How does a binder get a grip on a helical surface where a few greasy side chains lie among long, flexible, charged and polar ones? It has to cover the hydrocarbon while leaving the polar groups a partner or access to water. That is the problem posed here by a DUF465 domain-containing protein from Desulfarculaceae, and the binder is a nanobody. All structures and binding outcomes below come from computation, and none from experiment.

The target sequence is: MEQQDLALLERLVAENDELAQLWKQHQELETALEGFNHRVYLSSEEQLERKRLQKIKLAGRDRIEAILAEHRRQNGQDR

The starting nanobody is: QVQLQESGGGLVQAGDSLRLSCAASGRTFSIFGMGWFRQAPGKEREFVAASASKTYYADSVKGRFTISRNNAKNTVYLQMNSLKPEDTAVYYCVASIIVVLSPSDFLSDFSYWGQGTQVTVSS

Structure prediction before any mutation:
Amino acid sequence: MEQQDLALLERLVAENDELAQLWKQHQELETALEGFNHRVYLSSEEQLERKRLQKIKLAGRDRIEAILAEHRRQNGQDR
Amino acid sequence: QVQLQESGGGLVQAGDSLRLSCAASGRTFSIFGMGWFRQAPGKEREFVAASASKTYYADSVKGRFTISRNNAKNTVYLQMNSLKPEDTAVYYCVASIIVVLSPSDFLSDFSYWGQGTQVTVSS
């Protein structure tokens, strides 16, 4: 995520409950996926769970980006 | 993994009230929404009510059903008043580990479902 997008996101989460929940979800998924990256062994079930979490993260990122893009369209970036 | 346990179903008469409960356990992530769907014999599963970023109700239950949630217990409740024979169905609890922006978001692969509890309303 670009620096200017992160700054806008951090301002907007105070005003947009849906964006705040999406950002919380993103942070939880980052932590969980990092935990898999430090494992020497993953069971078949854990490998499937990692893939599932990656899908959720991608979908959530796309939703965050859509909200930011709509905000820029309506308000000229900083609104 | 999230496990859901429903309770409170049963057989009642038209006009009666019933309260369903559903508790979530075993989670490792925030639960962003919980709610209820129902399925009558020969019909498709339909949305009833949800507690998420907003509270949602199907038009057919507005004013009669009230959803509430205890976040400390990860438990959702459905108070069903003025029950009608048309409310007869298996009621399924659902929980989402993704953000819920509409009732259809519960139909994704990112939701967990209970086993269902039967509600039967006789005339």
């Amino acid at each position: 995520m670009e620096q200017q997008d992160l700054a806008l996101l951090e301002r907007l989460v105070a005003e947009n409950d849906e964006l705040a929940q999406l950002w919380k979800q993103h942070q939880e998924l980052e932590t969980a996926l990092e935990g898999f990256n430090h494992r020497v062994y993953l069971s078949s079930e854990e490998q499937l769970e990692r893939k599932r979490l990656q899908k959720i993260k991608l979908a959530g990122r796309d939703r965050i980006e859509a909200i930011l893009a709509e905000h820029r369209r309506q308000n000229g970036q900083d609104r | 993994q999230v496990q859901l346990q429903e309770s409170g179903g049963g057989l009642v008469q038209a006009g009666d009230s019933l309260r369903l409960s559903c508790a979530a356990s075993g989670r490792t992530f925030s639960i962003f929404g919980m709610g209820w769907f129902r399925q009558a014999p020969g019909k498709e599963r339909e949305f009833v009510a949800a507690s998420a970023s907003k509270t949602y109700y199907a038009d057919s239950v507005k004013g009669r059903f009230t959803i509430s949630r205890n976040n400390a217990k990860n438990t959702v409740y459905l108070q069903m008043n003025s029950l009608k024979p048309e409310d007869t169905a298996v009621y399924y609890c659902v929980a989402s580990i993704i953000v819920v922006l509409s009732p259809s978001d519960f139909l994704s692969d990112f939701s967990y479902w209970g086993q269902g509890t039967q509600v039967t309303v006789s005339s």

Residues are numbered sequentially along each chain, without an antibody numbering scheme. The nanobody starts with CDR1 against the target's Gln21, Lys24, Gln25, Glu28, Ala32 and Leu53, while CDR3 reaches from Glu18, Leu22 and Arg63 to Arg52 and Ile56. Each variant is compared with the template, the best design so far.

Which word fits the predicted binding of the S30N+I97P+I98V variant, stronger or weaker? Stronger. In CDR1, Ser30 hydrogen-bonds to the target's Glu28 through both backbone and side chain, whereas Asn30 only grazes Gln25. In CDR3, Pro97 keeps isoleucine's packing on the target's Ile56 and adds a backbone hydrogen bond to Gln25. The smaller Val98 stays on Ile56 but lets go of Gln25. Elsewhere, the binder's Phe110 gains the target's Ala59, and Phe32 loses Gln25. A better-seated CDR3 may outweigh the lost bonds, though no single mutation can be credited. This variant becomes the template.

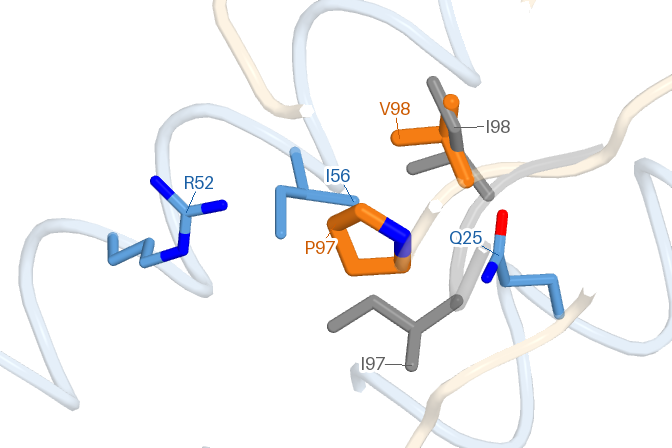
I97P and I98V near the target's Gln25, Arg52 and Ile56, with old side chains in gray, new ones in orange and target residues in blue. Here and below, any dashes link polar atoms that lie close in one sampled model; the text goes by what most predictions agree on, which may be fewer bonds.

Consider D105N+Y112S: does it raise, lower or preserve predicted binding? It lowers it sharply. In the template's CDR3, Asp105 forms a salt bridge with the target's Arg63, and Tyr112 both hydrogen-bonds to Arg52 and lies against it. Asparagine lacks the charge, and serine lacks the ring and the reach. The variant has no reliable modelled pose, plausibly because two arginines lose their partners at once.

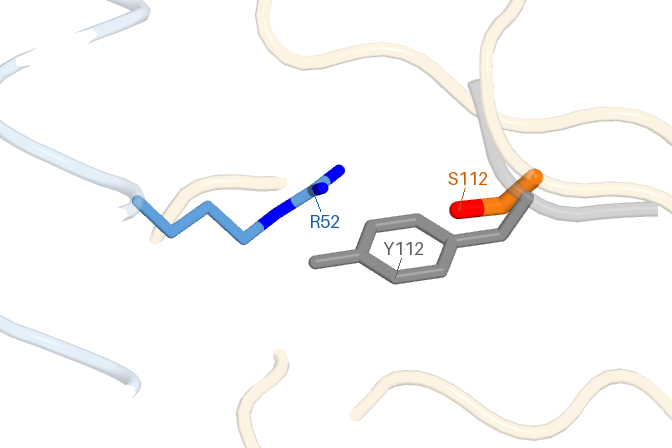
Y112S beside the target's Arg52, with the variant laid onto the template's pose.

What does F29H+V98L do to predicted affinity? It lowers it. The binder's Phe29, in CDR1, rests on the target's Ala32, and Val98 rests on Ile56. Histidine brings polarity to a nonpolar contact, while leucine is longer than valine and branches farther from the backbone. Either could spoil the fit, but the variant's placement is too uncertain to tell.

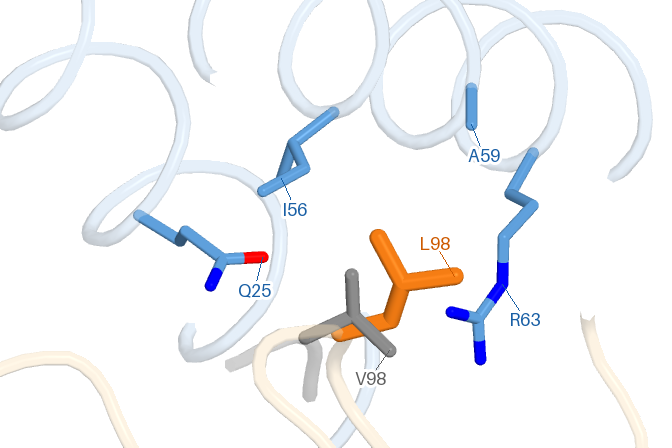
V98L among the target's Gln25, Ile56, Ala59 and Arg63.

Does L101F+F110Y tend to improve or spoil binding? It is predicted to spoil it. Both positions are in CDR3, where Leu101 lies against the target's Glu18. Phe110 covers Lys55, Ile56 and Ala59, and its backbone hydrogen-bonds to Arg52. The mutations put a bulky ring beside the glutamate and a hydroxyl on a ring that sits against largely hydrocarbon surface. With no dependable pose, these remain two possible causes.

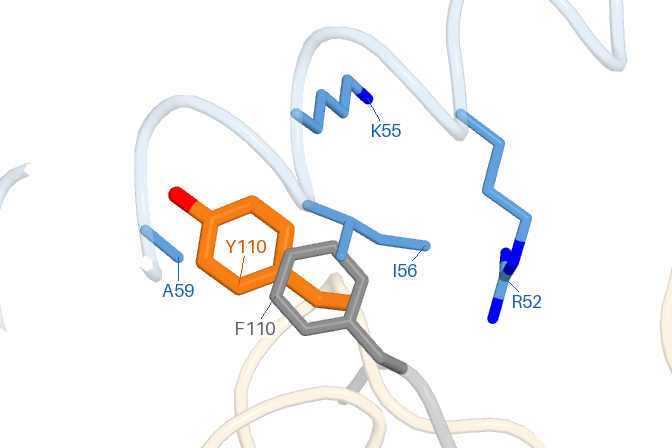
F110Y with the target's Arg52, Lys55, Ile56 and Ala59.

Is F29Y+Y112H expected to enhance or reduce affinity? It is expected to reduce it greatly. Tyr29 adds a hydroxyl to the ring that meets the target's Ala32. His112 is shorter than tyrosine and may be unable to reproduce its bond and packing with Arg52. The model cannot place this variant with confidence, so its new contacts are unknown.

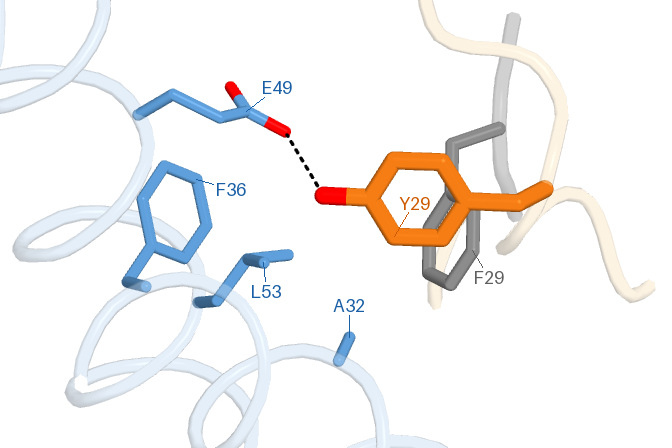
F29Y near the target's Ala32, Phe36, Glu49 and Leu53.

Does F29L+F32V+D105T hurt binding? Yes, the prediction is much weaker. CDR1 gives up two aromatic rings: Phe29 on the target's Ala32, and Phe32, which only brushes Gln21. Thr105 also removes the charge that pairs with Arg63. No convincing pose emerges, and the smaller side chains and the missing salt bridge could each contribute.

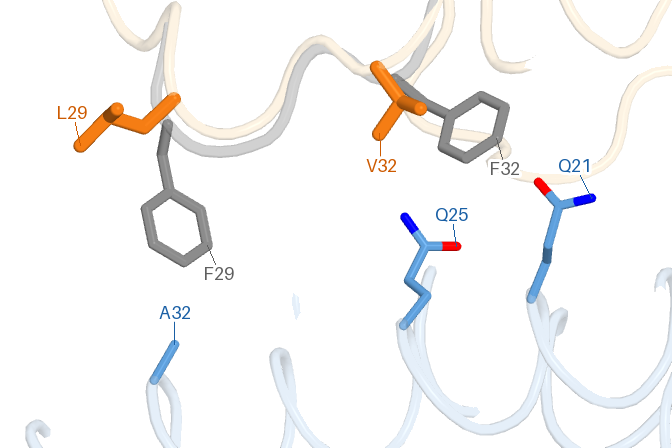
F29L and F32V near the target's Gln21, Gln25 and Ala32, with the variant laid onto the template's pose.

Is the F29Y+Y112F variant predicted to bind more strongly or more weakly? Far more weakly, and without a settled pose. Phe112 keeps a ring that could lie on the target's Arg52 but loses the hydroxyl that can hydrogen-bond to it. This suggests that a ring alone is insufficient. However, Tyr29 again replaces the phenylalanine on Ala32 and may share the blame.

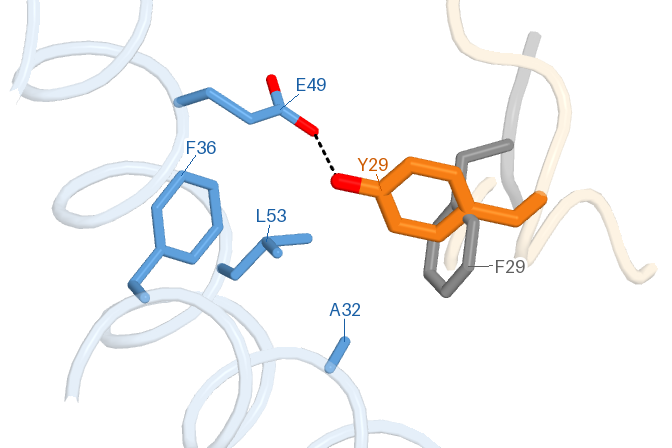
F29Y with the target's Ala32, Phe36, Glu49 and Leu53 around it.

Would F110Y+Y112H raise, lower or preserve binding? It is computed to lower it steeply. This time the binder's Phe29 is untouched, and both mutations fall on CDR3 residues that hold the target's Arg52, Phe110 by its backbone and Tyr112 by its side chain. The variant finds no trustworthy pose, which suggests that this end of the loop is sensitive even to changes that keep an aromatic ring.

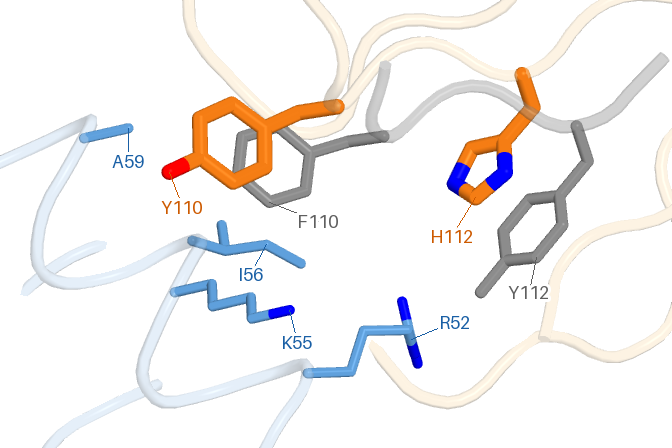
F110Y and Y112H beside the target's Arg52, Lys55, Ile56 and Ala59.

How does F29Q+F110Y+Y112Q change modelled affinity? It lowers it a great deal. Flexible, polar glutamines replace the rings lying on the target's Ala32 and Arg52, and the ring over Ile56 gains a hydroxyl. Glutamine can hydrogen-bond, but it offers much less surface for packing. That is a likely explanation, although the pose is too doubtful to check it.

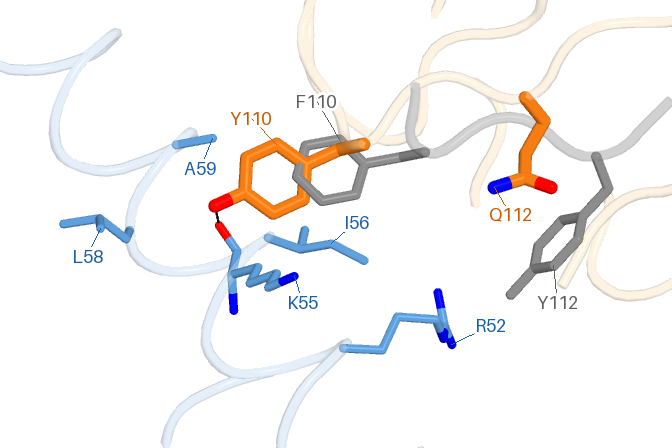
F110Y and Y112Q near the target's Arg52, Lys55, Ile56, Leu58 and Ala59.

Is I31V+F32M likely to improve or spoil binding? It is predicted to improve it. In CDR1, Ile31 has no steady contact and Phe32 only skims the target's Gln21. Val31 now brushes Gln21, and Met32 nestles against Gln21, Leu22 and Gln25, perhaps because a flexible chain follows this surface well.

The pose also shifts. The binder's Asn30 gains backbone hydrogen bonds to the target's Gln25 and Glu28, Phe29 trades Ala32 for Ile56, and Val99 leaves Gln21 and Leu22. The benefit may lie in this whole rearrangement, and both mutations pass into the new template.

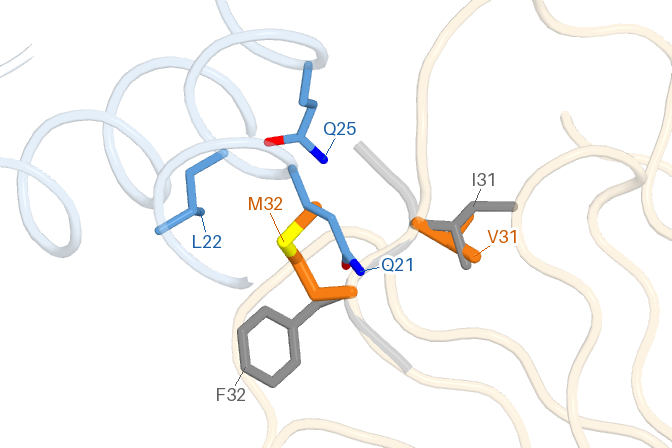
F32M and I31V against the target's Gln21, Leu22 and Gln25, with the old binder laid onto the new pose.

Should N30A+F110Y be expected to enhance or reduce affinity? It is expected to reduce it heavily. The binder's Asn30 lies against the target's Lys24 and Gln25, and its hydrogen bonds come from the backbone, so alanine could in principle keep them. Tyr110 again adds a hydroxyl to the ring on Lys55 and Ile56, which makes it the likelier cause. The variant lacks a credible pose that could confirm this.

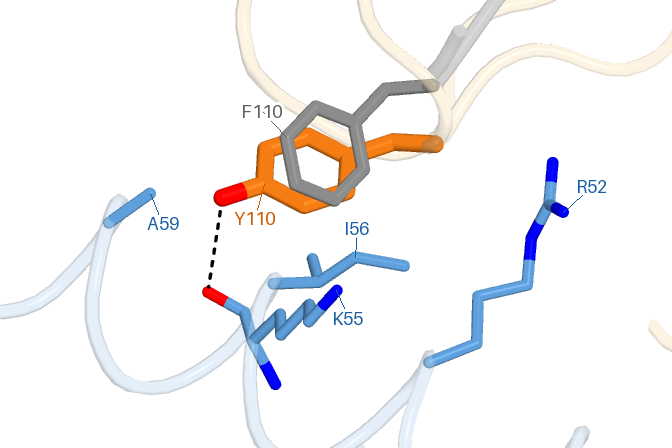
F110Y next to the target's Arg52, Lys55, Ile56 and Ala59.

Does N30S+M32F+V98I hurt predicted binding? Yes, badly. All three mutations restore starting residues. Ser30 keeps the backbone bonds to the target's Gln25 and Glu28 and adds a side-chain bond to Glu28, but loses asparagine's packing on Lys24 and Gln25. Phe32 touches the same residues as methionine. Ile98, although larger than valine, makes only glancing contact with Ile56 and Ala59, and the binder's Phe29 comes off Ile56. Looser packing around Ile56 may matter more than the extra hydrogen bond, but these modest changes do not fully explain so large a drop.

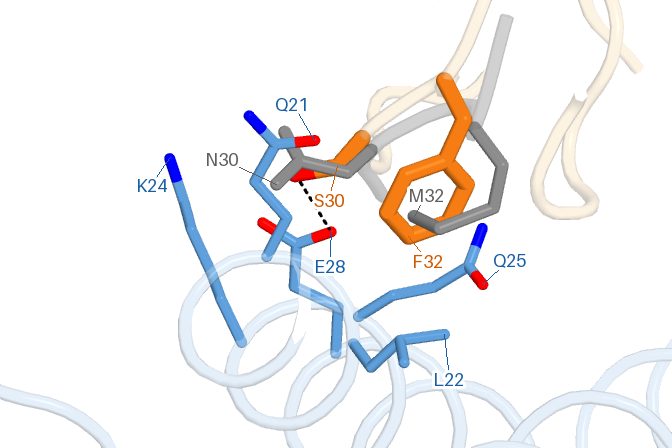
N30S and M32F among the target's Gln21, Leu22, Lys24, Gln25 and Glu28.

Stronger or weaker: what is predicted for R27I+Y112E? Much weaker. Arg27, in CDR1, has only a faint contact with the target's Glu49, though isoleucine removes any charge attraction there. Glu112 might seem a natural partner for the target's Arg52, yet it gives up tyrosine's reach and flat face. No stable pose is found, so an opposite charge at 112 is not enough in this combination.

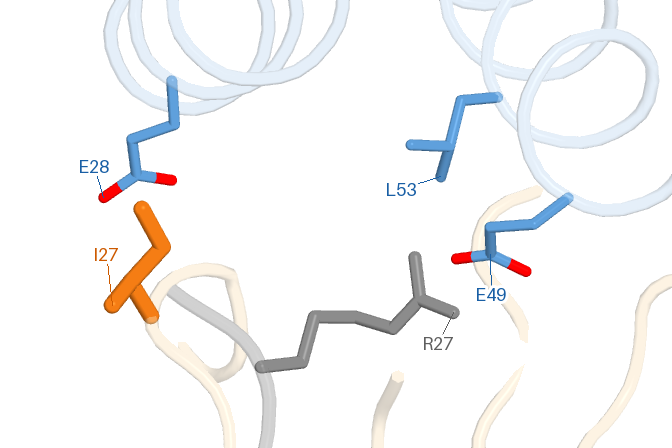
R27I near the target's Glu28, Glu49 and Leu53, with the variant laid onto the template's pose.

Take N30A+M32F+F110Y: is binding raised, lowered or preserved? It is lowered in the prediction. Ala30 keeps the backbone bond to the target's Gln25 but loses the one to Glu28, along with asparagine's packing. Phe32 holds Gln21 and Leu22 but misses Gln25. Tyr110 retains phenylalanine's contacts, and the binder's Ser111 adds a backbone bond to Arg52.

Tyrosine can therefore fit at 110, and the visible losses are in CDR1. The drop is also milder than with N30A+F110Y alone, so Phe32 is not harmful in every setting.

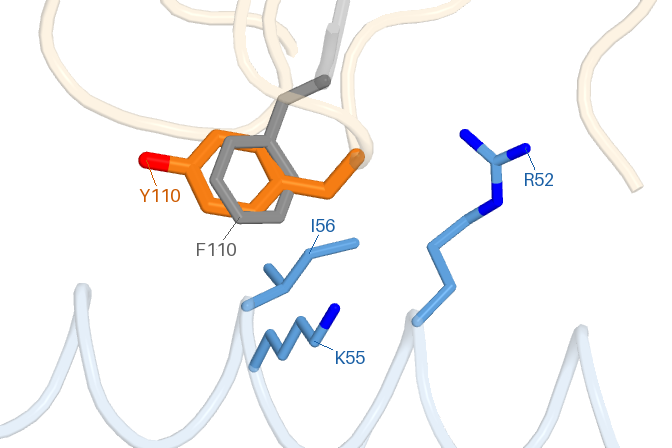
F110Y against the target's Arg52, Lys55 and Ile56.

What effect does F29Y+V99I have on computed affinity? It leaves it about unchanged. Phe29 lies on the target's Glu28, Leu29, Leu53 and Ile56, whereas Tyr29 keeps the first two and turns to Gln25, with packing and a backbone bond. In CDR3, Ile99 settles on Glu18, Leu22 and Arg63, where valine only grazes Glu18 and Arg63. The binder's Asn30 swaps its two backbone bonds for a side-chain bond to Gln25, and Val31 gains a backbone bond to Gln21.

Gains and losses appear to cancel, and the template stays. Tyrosine is tolerated at 29 here, which casts more suspicion on position 112 in the earlier F29Y variants, although their template differs.

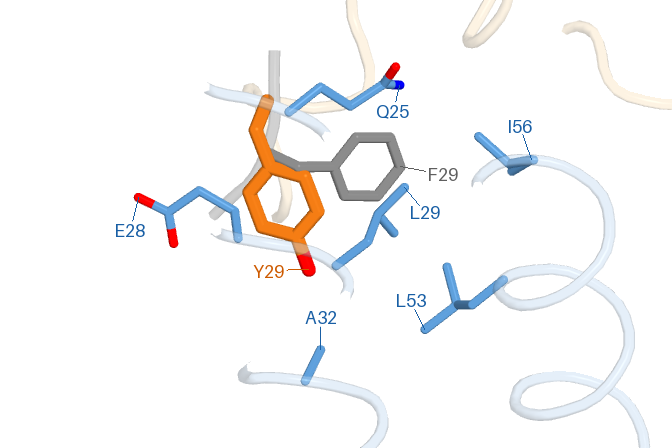
F29Y among the target's Gln25, Glu28, Leu29, Ala32, Leu53 and Ile56.

Does N30A+P97L tend to improve or spoil binding? It is predicted to improve it. Ala30 keeps asparagine's packing on the target's Lys24 and Gln25 and both backbone bonds, so the amide appears dispensable. Leu97 keeps proline's backbone bond to Gln25 and its contact with Ile56. Around them, the binder's Val31 gains a backbone bond to Gln21, Phe29 trades Ile56 for Ala32, and Phe110 packs against Arg52 in place of bonding to it.

The mutated residues keep the same partners, so their contacts do not explain the gain; leucine may simply fill the space beside Ile56 better. Both mutations are kept.

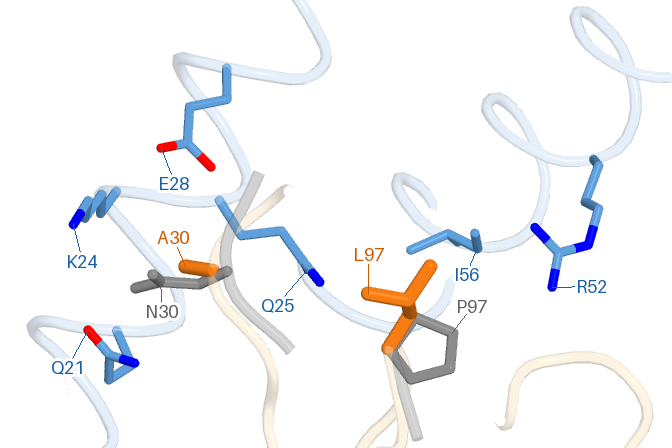
N30A and P97L with the target's Gln21, Lys24, Gln25, Glu28, Arg52 and Ile56.

That variant is the best overall. It carries S30A+I31V+F32M+I97L+I98V relative to the start and is predicted to bind far better, with an interface modelled at moderate confidence.

Its sequence is: QVQLQESGGGLVQAGDSLRLSCAASGRTFAVMGMGWFRQAPGKEREFVAASASKTYYADSVKGRFTISRNNAKNTVYLQMNSLKPEDTAVYYCVASLVVVLSPSDFLSDFSYWGQGTQVTVSS

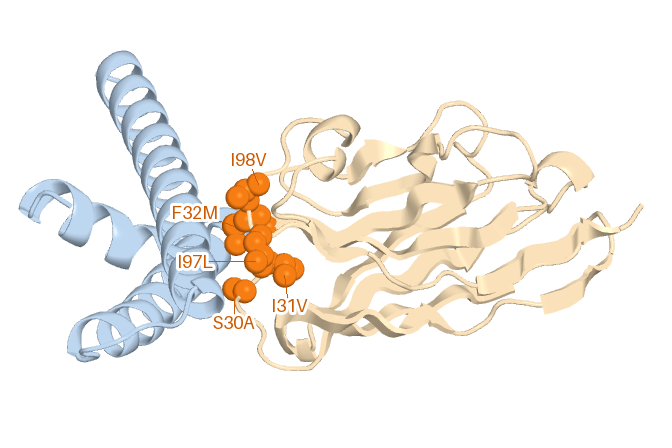
The whole final complex, with the target in pale blue, the binder in pale orange and side chains that differ from the start as orange spheres.

What, then, does this target want from a binder? The predictions favor nonpolar side chains for packing, with the backbone supplying most hydrogen bonds. In CDR1, that means a ring at 29 over the target's Glu28, Leu29, Ala32 and Leu53, compact Ala30 and Val31 with backbones bonded to Gln21, Gln25 and Glu28, and flexible Met32 against Gln21, Leu22 and Gln25. The framework's Asn71 adds packing on Gln21. In CDR3, they favor Leu97, Val98 and Phe110 gathered around the target's Ile56, a small aliphatic residue at 99 against Arg63, and the backbone of Asp109 bonded to Arg52.

The predictions disfavor tyrosine at 110, side chains larger than valine at 98, loss of the charge at 105, and every tested replacement of Tyr112, even though Asp105 and Tyr112 are not among the final model's steady contacts. Because each of these changes comes with other mutations, they are warnings from combinations, and none is established on its own.